# A nanobody against a Lachnospiraceae HTH domain-containing protein

The surface this nanobody covers is a small face of β-strands and adjoining loops on an HTH domain-containing protein from Lachnospiraceae. Valine, isoleucine and tyrosine form a hydrophobic patch there, with lysines and acidic residues nearby.

Target sequence: MLGGITPKANKKERAKQLIYELAETNSVVKSEDIVNLAEEKGISKRTLENAKKELGIKGKRIGESWYWKLDEIVKP

Starting nanobody: EVQLVESGGGLVQAGGSLRLSCVASGIPFFNYLLAWYRQPPGNERDWVATILGTTPSYADSVKGRFTVSRDNAKNTLYLQMNSLEPEDTATYYCWDFKYEIWGQGTLVTVSS

Predicted structure:
């Protein structure tokens, strides 16, 4: 176990991994869609939002929907 | 460089139809987000519709009457406007999410 981190104890890292995977094929996603996908994978909206903040992802509202810019994030 | 050019505006009677076009240059095709806005005379720009890939979203005031679509082979965004009302009178603008570039606008006037 590297650094004492386990898959279940590291919810934020799971959320970051989901975001990285989406960013490989998408430059933008609708916030509602990524929230729904995360919930299907057991990742809460709160955890997903924390990961968004840590990755420096910027959002923009268009009409009544929010969109995330994924094209400038850097995977460690 | 990114450029957006709207066309297809004009004068139309209430109840009529009109199709606007926005030709985009310098914009990548893949999963690109484009939108239509409109500015009624003497008012602020209002969001009308968005398309992300092939998935549209609409303002409540235009749902069921307007359809946004895209033709990636022609780099063109469309707005089909049906059942037009005088309240739809505005300058219509195409907008690009990635670069936040506006077109020059095309005027739509709907007479009663």
């Amino acid at each position: 176990m590297l650094g004492g981190i386990t898959p279940k104890a590291n919810k934020k890292e799971r959320a970051k991994q989901l975001i990285y995977e989406l960013a490989e094929t998408n430059s933008v996603v609708k916030s509602e869609d990524i929230v729904n996908l995360a919930e299907e994978k057991g990742i809460s909206k709160r955890t997903l939002e924390n990961a968004k903040k840590e990755l420096g992802i910027k959002g923009k509202r268009i009409g009544e929907s929010w969109y995330w810019k994924l094209d400038e994030i850097v995977k460690p | 460089e990114v450029q957006l050019v709207e066309s297809g505006g004009g004068l139309v009677q209430a109840g009529g139809s009109l199709r606007l076009s926005c030709v985009a240059s310098g914009i990548p095709f893949f999963n690109y987000l484009l939108a239509w806005y409109r500015q009624p005379p003497g008012n602020e720009r209002d969001w009308v519709a968005t398309i992300l890939g092939t998935t549209p979203s609409y303002a409540d005031s235009v749902k069921g009457r307007f359809t946004v679509s895209r033709d990636n082979a022609k780099n063109t965004l469309y707005l089909q406007m049906n059942s037009l009302e005088p309240e739809d009178t505005a300058t219509y603008y195409c907008w690009d999410f990635k670069y936040e570039i506006w077109g020059q606008g095309t005027l739509v006037t709907v007479s009663s």

All structures and binding effects described here are inferred by computation, not observed in experiments.

In the starting model, binder Leu33, Trp47, Leu52, Trp95 and Phe97 together cover target Val28, Ile62 and Tyr67. Binder Lys98 forms a salt bridge with target Asp71, and binder Glu100 pairs with target Lys60 and Lys69. Every mutation is in the nanobody, and each mutant is built on and compared with the template, meaning the best design so far.

## CDR1 and CDR3 over the hydrophobic patch

Phe30 to Thr in CDR1, with Trp95 to Ile in CDR3, underperforms the starting design in silico. Position 30 makes no lasting contact either way. Trp95 rests against target Lys60 and Ile62, whereas the smaller Ile holds neither, and binder Phe97 also loses target Tyr67 and Lys69. The thinner CDR3 contact is the likelier cause, though the two mutations are not separated.

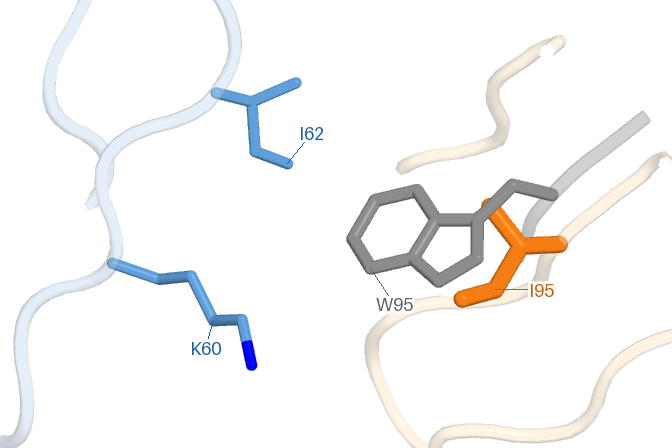
Trp95 to Ile beside target Lys60 and Ile62, with the old side chain in gray, the new one in orange and target residues in blue. Only one of the repeated predictions is pictured each time, with dashes for its possible hydrogen bonds; the text counts only contacts that most of the models share.

Leu33 to Phe in CDR1, with Trp95 to Lys, is far inferior by the score. In the template, Leu33 touches target Val28, Ile62 and Tyr67, but the mutant cannot be placed reliably. A ring may crowd the patch, and a lysine would bring positive charge close to target Lys60.

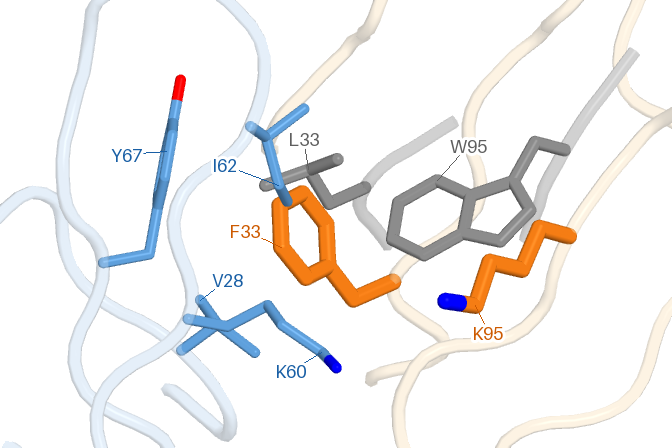
Leu33 to Phe and Trp95 to Lys, with target Val28, Lys60, Ile62 and Tyr67.

Tyr32 to Asp in CDR1, with Phe97 to Leu in CDR3, outperforms the starting design in silico and becomes the template. Tyr32 has no stable partner, while Asp grazes target Ser27 and Val28. Leu97 keeps target Val28, Lys60, Ile62 and Lys69 but gives up Tyr67. Binder Trp47 also leaves target Ile62, and binder Lys98 loses its salt bridge. These changes, mostly losses, do not explain the gain, although a compact aliphatic side chain may fit between the lysine stems more comfortably than a ring.

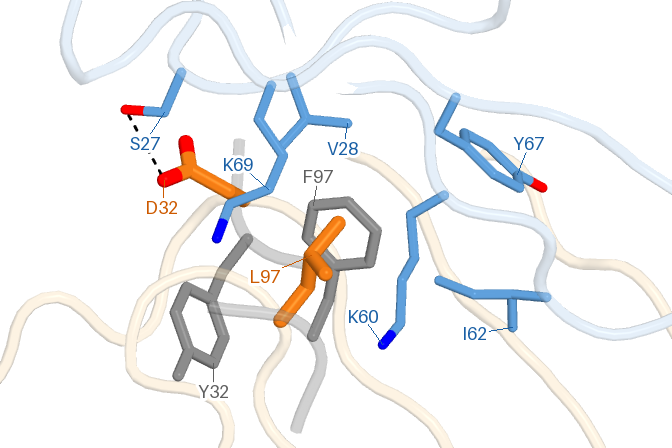
Phe97 to Leu and Tyr32 to Asp, with target Ser27, Val28, Lys60, Ile62, Tyr67 and Lys69.

Asp32 to Thr with Leu33 to Ile underperforms the new template by a wide margin in silico. Both positions keep their target neighbours, and binder Thr50 even gains contact with target Ile62, so the contacts leave the drop unexplained. Both new residues branch at the β-carbon, which could strain the CDR1 backbone.

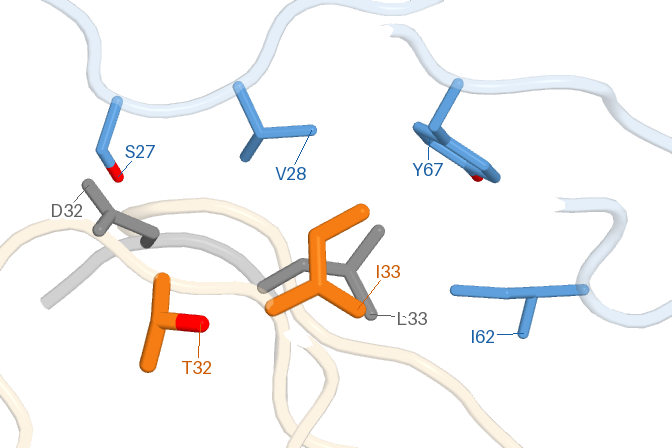
Leu33 to Ile and Asp32 to Thr near target Ser27, Val28, Ile62 and Tyr67.

## CDR2 and its neighbours around target Ile62 and Tyr67

Thr50 to Trp in CDR2, with Leu97 to Gln, is greatly inferior by the score. No dependable model of the complex emerges. Thr50 only skims target Ile62 and Tyr67, and there may be too little room there for an indole. Gln, meanwhile, would put a polar amide where Leu97 covers target Val28 and Ile62.

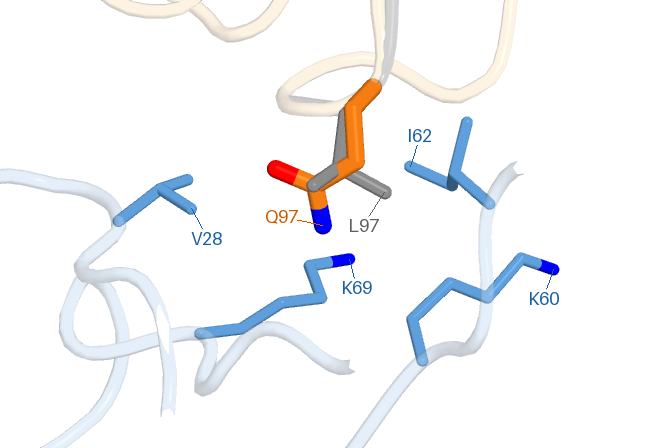
Leu97 to Gln, laid onto the template's pose, with target Val28, Lys60, Ile62 and Lys69.

The mutant carrying Leu33 to Tyr and, in CDR2, Leu52 to Asn underperforms heavily in silico. In the template both leucines lie against target Val28 and Tyr67, and Leu33 also reaches target Ile62. The mutant's placement is uncertain, but making one leucine bulkier and the other polar plausibly disrupts this shared hydrophobic cover.

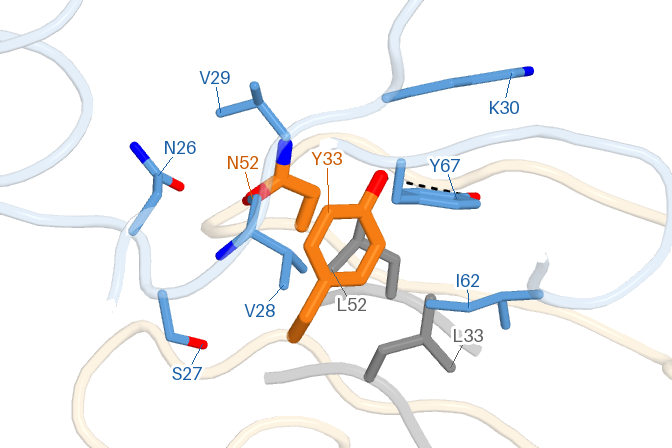
Leu33 to Tyr and Leu52 to Asn, with target Asn26 through Lys30, Ile62 and Tyr67.

Asp32 to Phe with Leu33 to Ile is inferior by the score. Phe32 loses the light touch that Asp has on target Ser27 and Val28, leaving a hydrophobic ring with no steady partner on the target. Ile33 again meets the same residues as Leu, and binder Thr50 again gains target Ile62. With Ile33 in two losing mutants, leucine's exact shape may matter, though position 32 changes in both.

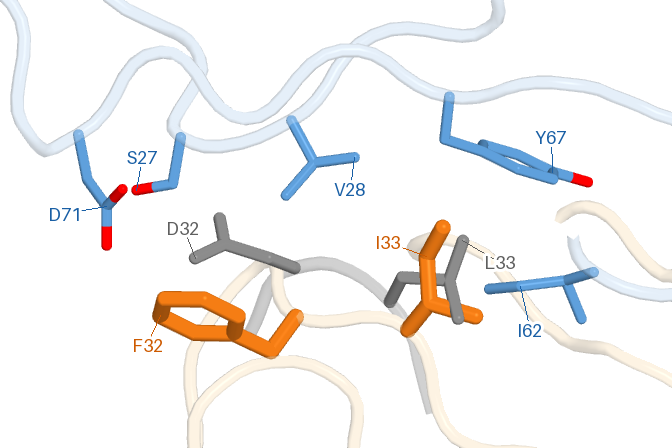
Leu33 to Ile and Asp32 to Phe, with target Ser27, Val28, Ile62, Tyr67 and Asp71.

Pairing Leu52 to Ser with Leu97 to Thr gives a mutant that is far inferior by the score. It settles into no trustworthy binding position. Short hydroxyl side chains probably cannot replace the nonpolar surface that Leu52 offers target Val28 and Tyr67, or that Leu97 offers target Val28, Ile62 and the nearby lysine stems.

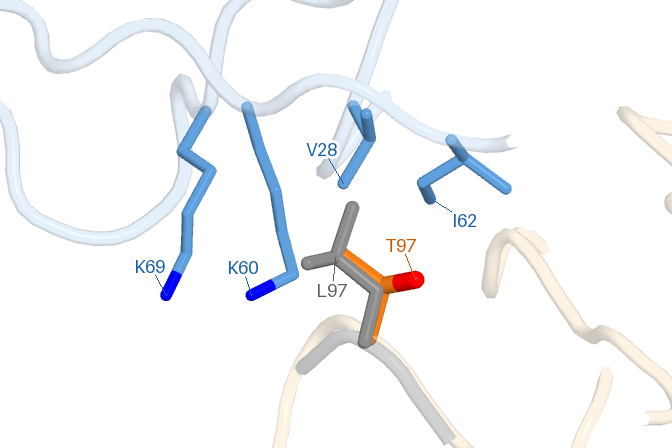
Leu97 to Thr among target Val28, Lys60, Ile62 and Lys69.

## The flanks at target Lys60 and Lys30

Asp32 to Pro with Trp95 to Tyr is about level with the template by the score, and is not carried forward. Pro32 sits more firmly on target Val28 than Asp does, while Tyr95 keeps target Ile62 and releases Lys60. A gain and a loss may cancel, or both mutations may be nearly neutral. Either way, a smaller aromatic seems tolerable at position 95.

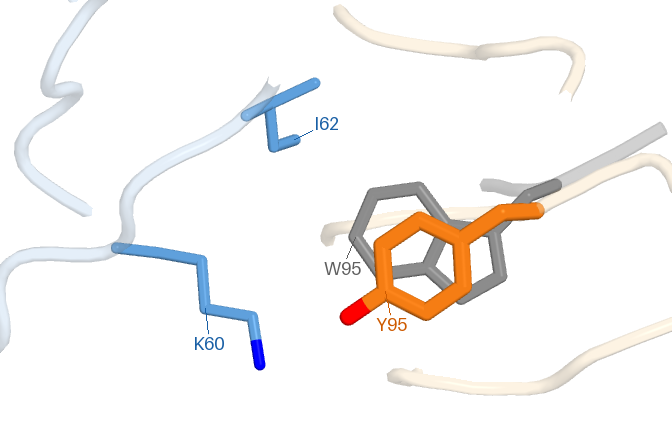
Trp95 to Tyr beside target Lys60 and Ile62.

Leu52 to Phe with Leu97 to Phe underperforms in silico. Phe52 adds target Val29 and Lys30 to the leucine's contacts with Val28 and Tyr67, and Phe97 touches the same residues as Leu97. Wider contact therefore brings no predicted benefit here, perhaps because rigid rings fit less well than the leucines.

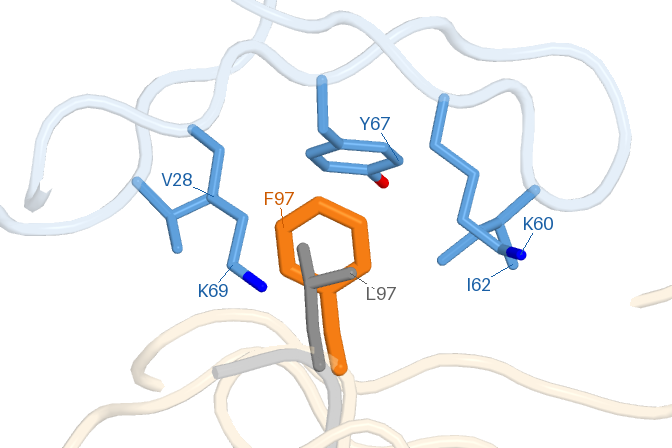
Leu97 to Phe, with target Val28, Lys60, Ile62, Tyr67 and Lys69.

Ser57 to Glu in CDR2, with Trp95 to Tyr, is superior by the score, and both mutations enter the template. Ser57 merely brushes target Tyr67. The longer, negatively charged Glu forms a salt bridge with target Lys30 and hydrogen bonds with target Ser65 and Tyr67. Tyr95 again keeps only target Ile62, while binder Thr50 and Lys98 gain contact with target Ile62 and Ser27, respectively. Since Tyr95 also appears in a level mutant, the polar network of Glu57 is the likelier source of the gain, but it is never tested alone.

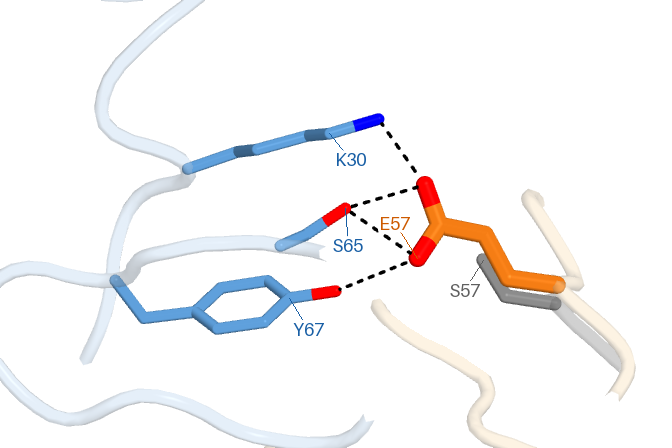
Ser57 to Glu, with target Lys30, Ser65 and Tyr67.

## The CDR1 edge and the polar rim

Phe29 to Ser with Phe30 to Met, both in CDR1, performs about the same in silico, so the template stays. Neither position holds a steady contact with the target before or after, which fits the idea that these two rings add little to the interface.

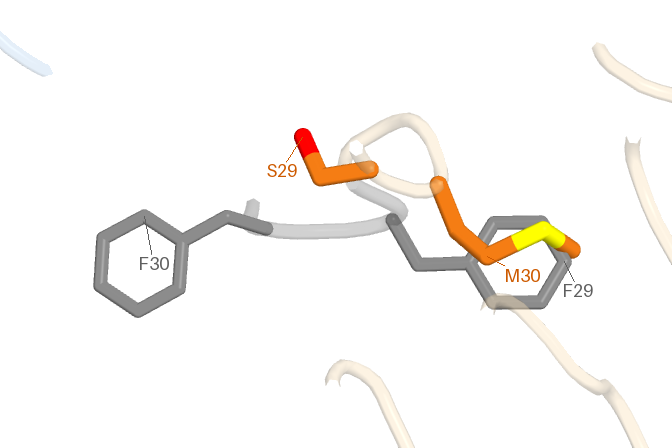
Phe29 to Ser and Phe30 to Met, with no target residue close enough to be drawn.

The triple mutant Asp32 to Asn, Glu57 to Asp and Leu97 to Tyr is inferior by the score. Position 32 stays marginal, shifting from target Ser27 to Val28. Asp57, one methylene shorter than Glu, loses the salt bridge and hydrogen bonds and only skims target Ser65. Tyr97 keeps the leucine's partners, adds target Tyr67, and makes backbone-mediated hydrogen bonds with target Lys60, Tyr67 and Lys69. Binder Leu52 also picks up target Val28, and binder Tyr95 hydrogen-bonds to target Lys60. The loss at 57, a cost of the ring at 97, or both may outweigh these additions.

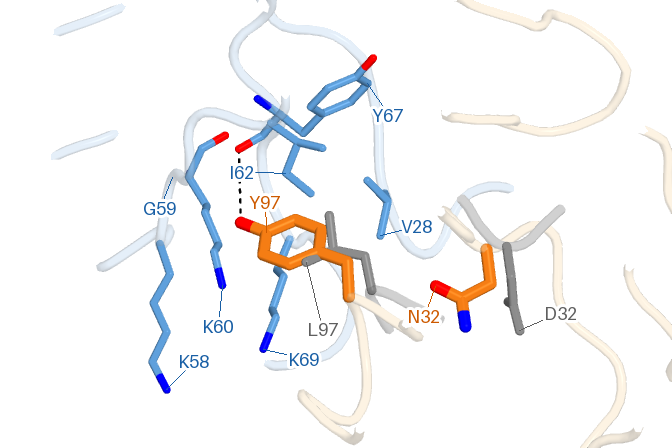
Leu97 to Tyr and Asp32 to Asn, with target residues including Val28, Lys60, Ile62, Tyr67 and Lys69.

Phe29 to Ser, together with Thr50 to Ser and Thr55 to Ser in CDR2, outperforms the template in silico and replaces it. Ser29 now grazes target Ser27, Ser50 eases off target Ile62 to touch it and Tyr67 only lightly, and position 55 still has no steady partner. Elsewhere, binder Leu97 gains target Tyr67, binder Lys98 hydrogen-bonds to target Ser27, and binder Leu33 loses target Val28. Smaller side chains may let the loops settle more favorably, but no single mutation can take the credit.

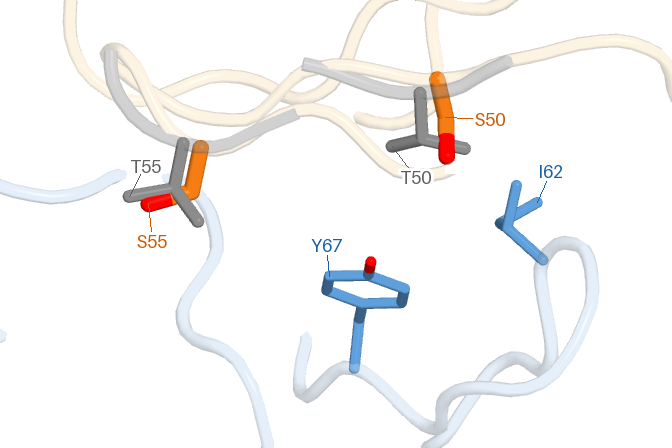
Thr50 to Ser and Thr55 to Ser, with target Ile62 and Tyr67.

## From target Thr25 and Ser27 across to Ile62

Leu33 to Ile, with Lys98 to His in CDR3, is far inferior to the updated template by the score. Ile33 retains target Ile62 and Tyr67. His98 stays against target Ser27 and Asp71 and keeps its backbone hydrogen bond to target Lys69, but lacks the lysine's hydrogen bond to Ser27. Binder Asn31 also loses its bond to the backbone of target Thr25. A weakened polar edge may contribute, as may Ile33, which loses with other partners too.

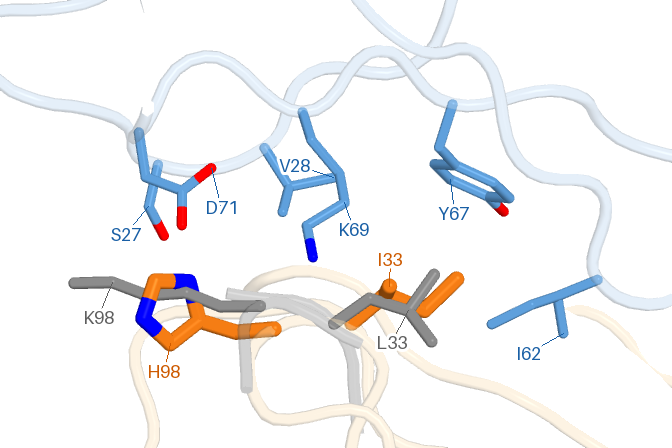
Lys98 to His and Leu33 to Ile, with target Ser27, Val28, Ile62, Tyr67, Lys69 and Asp71.

Together, Ser29 to Asn, Glu57 to Asp and Leu97 to Phe underperform severely in silico. Here Asp57 keeps the links to target Lys30 and Ser65 and adds one to Tyr67, so short reach alone cannot explain both Asp57 mutants. Asn29 loses the faint contact with target Ser27, and Phe97 loses target Tyr67. Binder Lys98 also parts from target Ser27, and binder Asn31 loses its bond to target Thr25. One reading is that the ring at 97 displaces the neighbouring polar contacts.

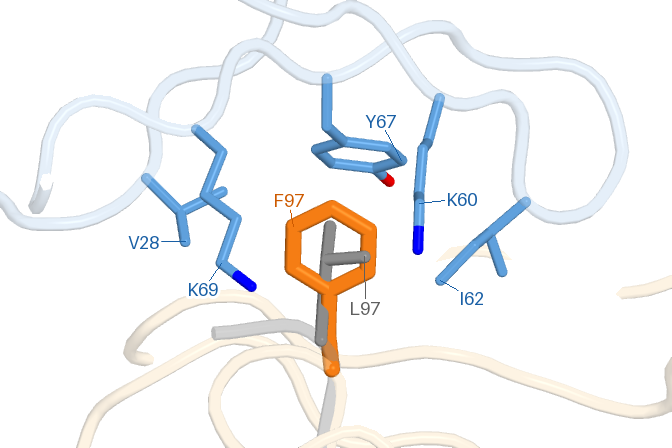
Leu97 to Phe among target Val28, Lys60, Ile62, Tyr67 and Lys69.

Asp32 to Leu and Ala35 to Pro in CDR1, with Ser50 to Ile, yield a mutant far inferior by the score. Leu32 loses the aspartate's slight contact with target Val28. Pro35 and Ile50 press on target Ile62, which their predecessors only skim, and Ile50 also leans on target Tyr67. Binder Leu33 trades target Ile62 and Tyr67 for Val28, binder Tyr95 trades target Ile62 for a hydrogen bond to Lys60, and binder Trp47 gains target Ile62. The added bulk appears to push Leu33 and Tyr95 out of place, and proline may also distort the backbone.

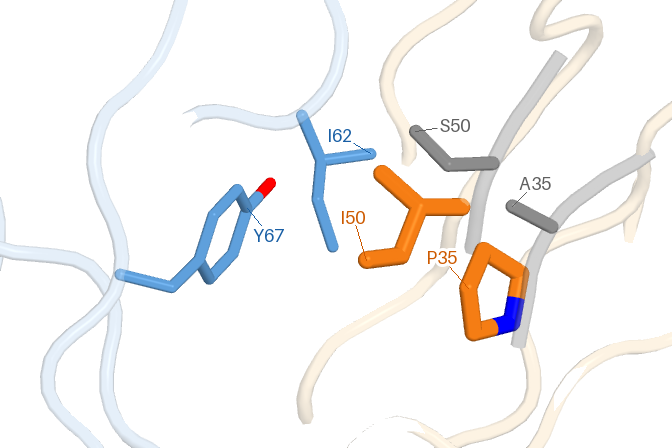
Ser50 to Ile and Ala35 to Pro beside target Ile62 and Tyr67.

## The whole interface

The best design is the template carrying Phe29 to Ser, Tyr32 to Asp, Thr50 to Ser, Thr55 to Ser, Ser57 to Glu, Trp95 to Tyr and Phe97 to Leu. It is far superior to the starting nanobody by the score, and its interface is predicted with confidence.

Final nanobody: EVQLVESGGGLVQAGGSLRLSCVASGIPSFNDLLAWYRQPPGNERDWVASILGTSPEYADSVKGRFTVSRDNAKNTLYLQMNSLEPEDTATYYCYDLKYEIWGQGTLVTVSS

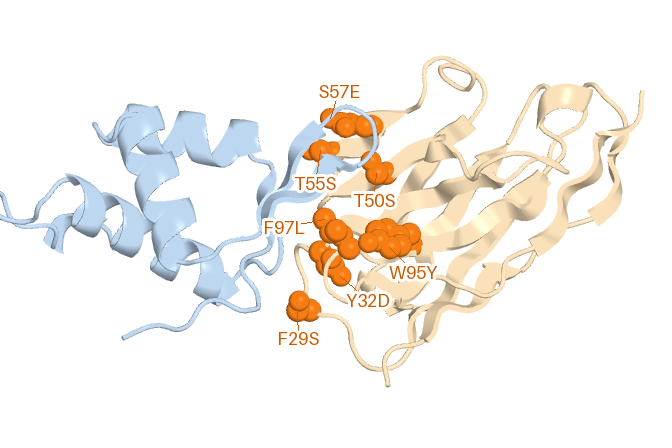
The final complex, with the target in pale blue, the binder in pale orange and side chains that differ from the start as orange spheres.

On the hydrophobic patch, the predictions favor three binder leucines and an aromatic. Leu33 covers target Ile62 and Tyr67, Leu52 meets target Val29 and Tyr67, and Leu97 spans target Val28, Lys60, Ile62, Tyr67 and Lys69. Position 95 suits Tyr or Trp against target Ile62. Small residues at binder positions 35 and 50 seem to leave these side chains room.

Around the patch, the predictions favor complementary polar groups. Binder Glu57 pairs with target Lys30 and hydrogen-bonds to Ser65, binder Glu100 pairs with target Lys69, and binder Lys98 hydrogen-bonds to target Ser27. Binder Asn31 ties CDR1 to target Asn26 and to the backbone of Thr25 and Val28. Binder positions 29 and 30 appear more permissive.

Because mutations always come in groups, the cautions are inferences from combinations. The predictions disfavor replacing Leu33, even with Ile; rings or polar residues at 52 and 97; Ile or Lys at 95; bulk at 50; and shortening Glu57 or Lys98. Extra contacts alone are a poor guide, and the models prefer a snug hydrophobic centre with its polar rim intact.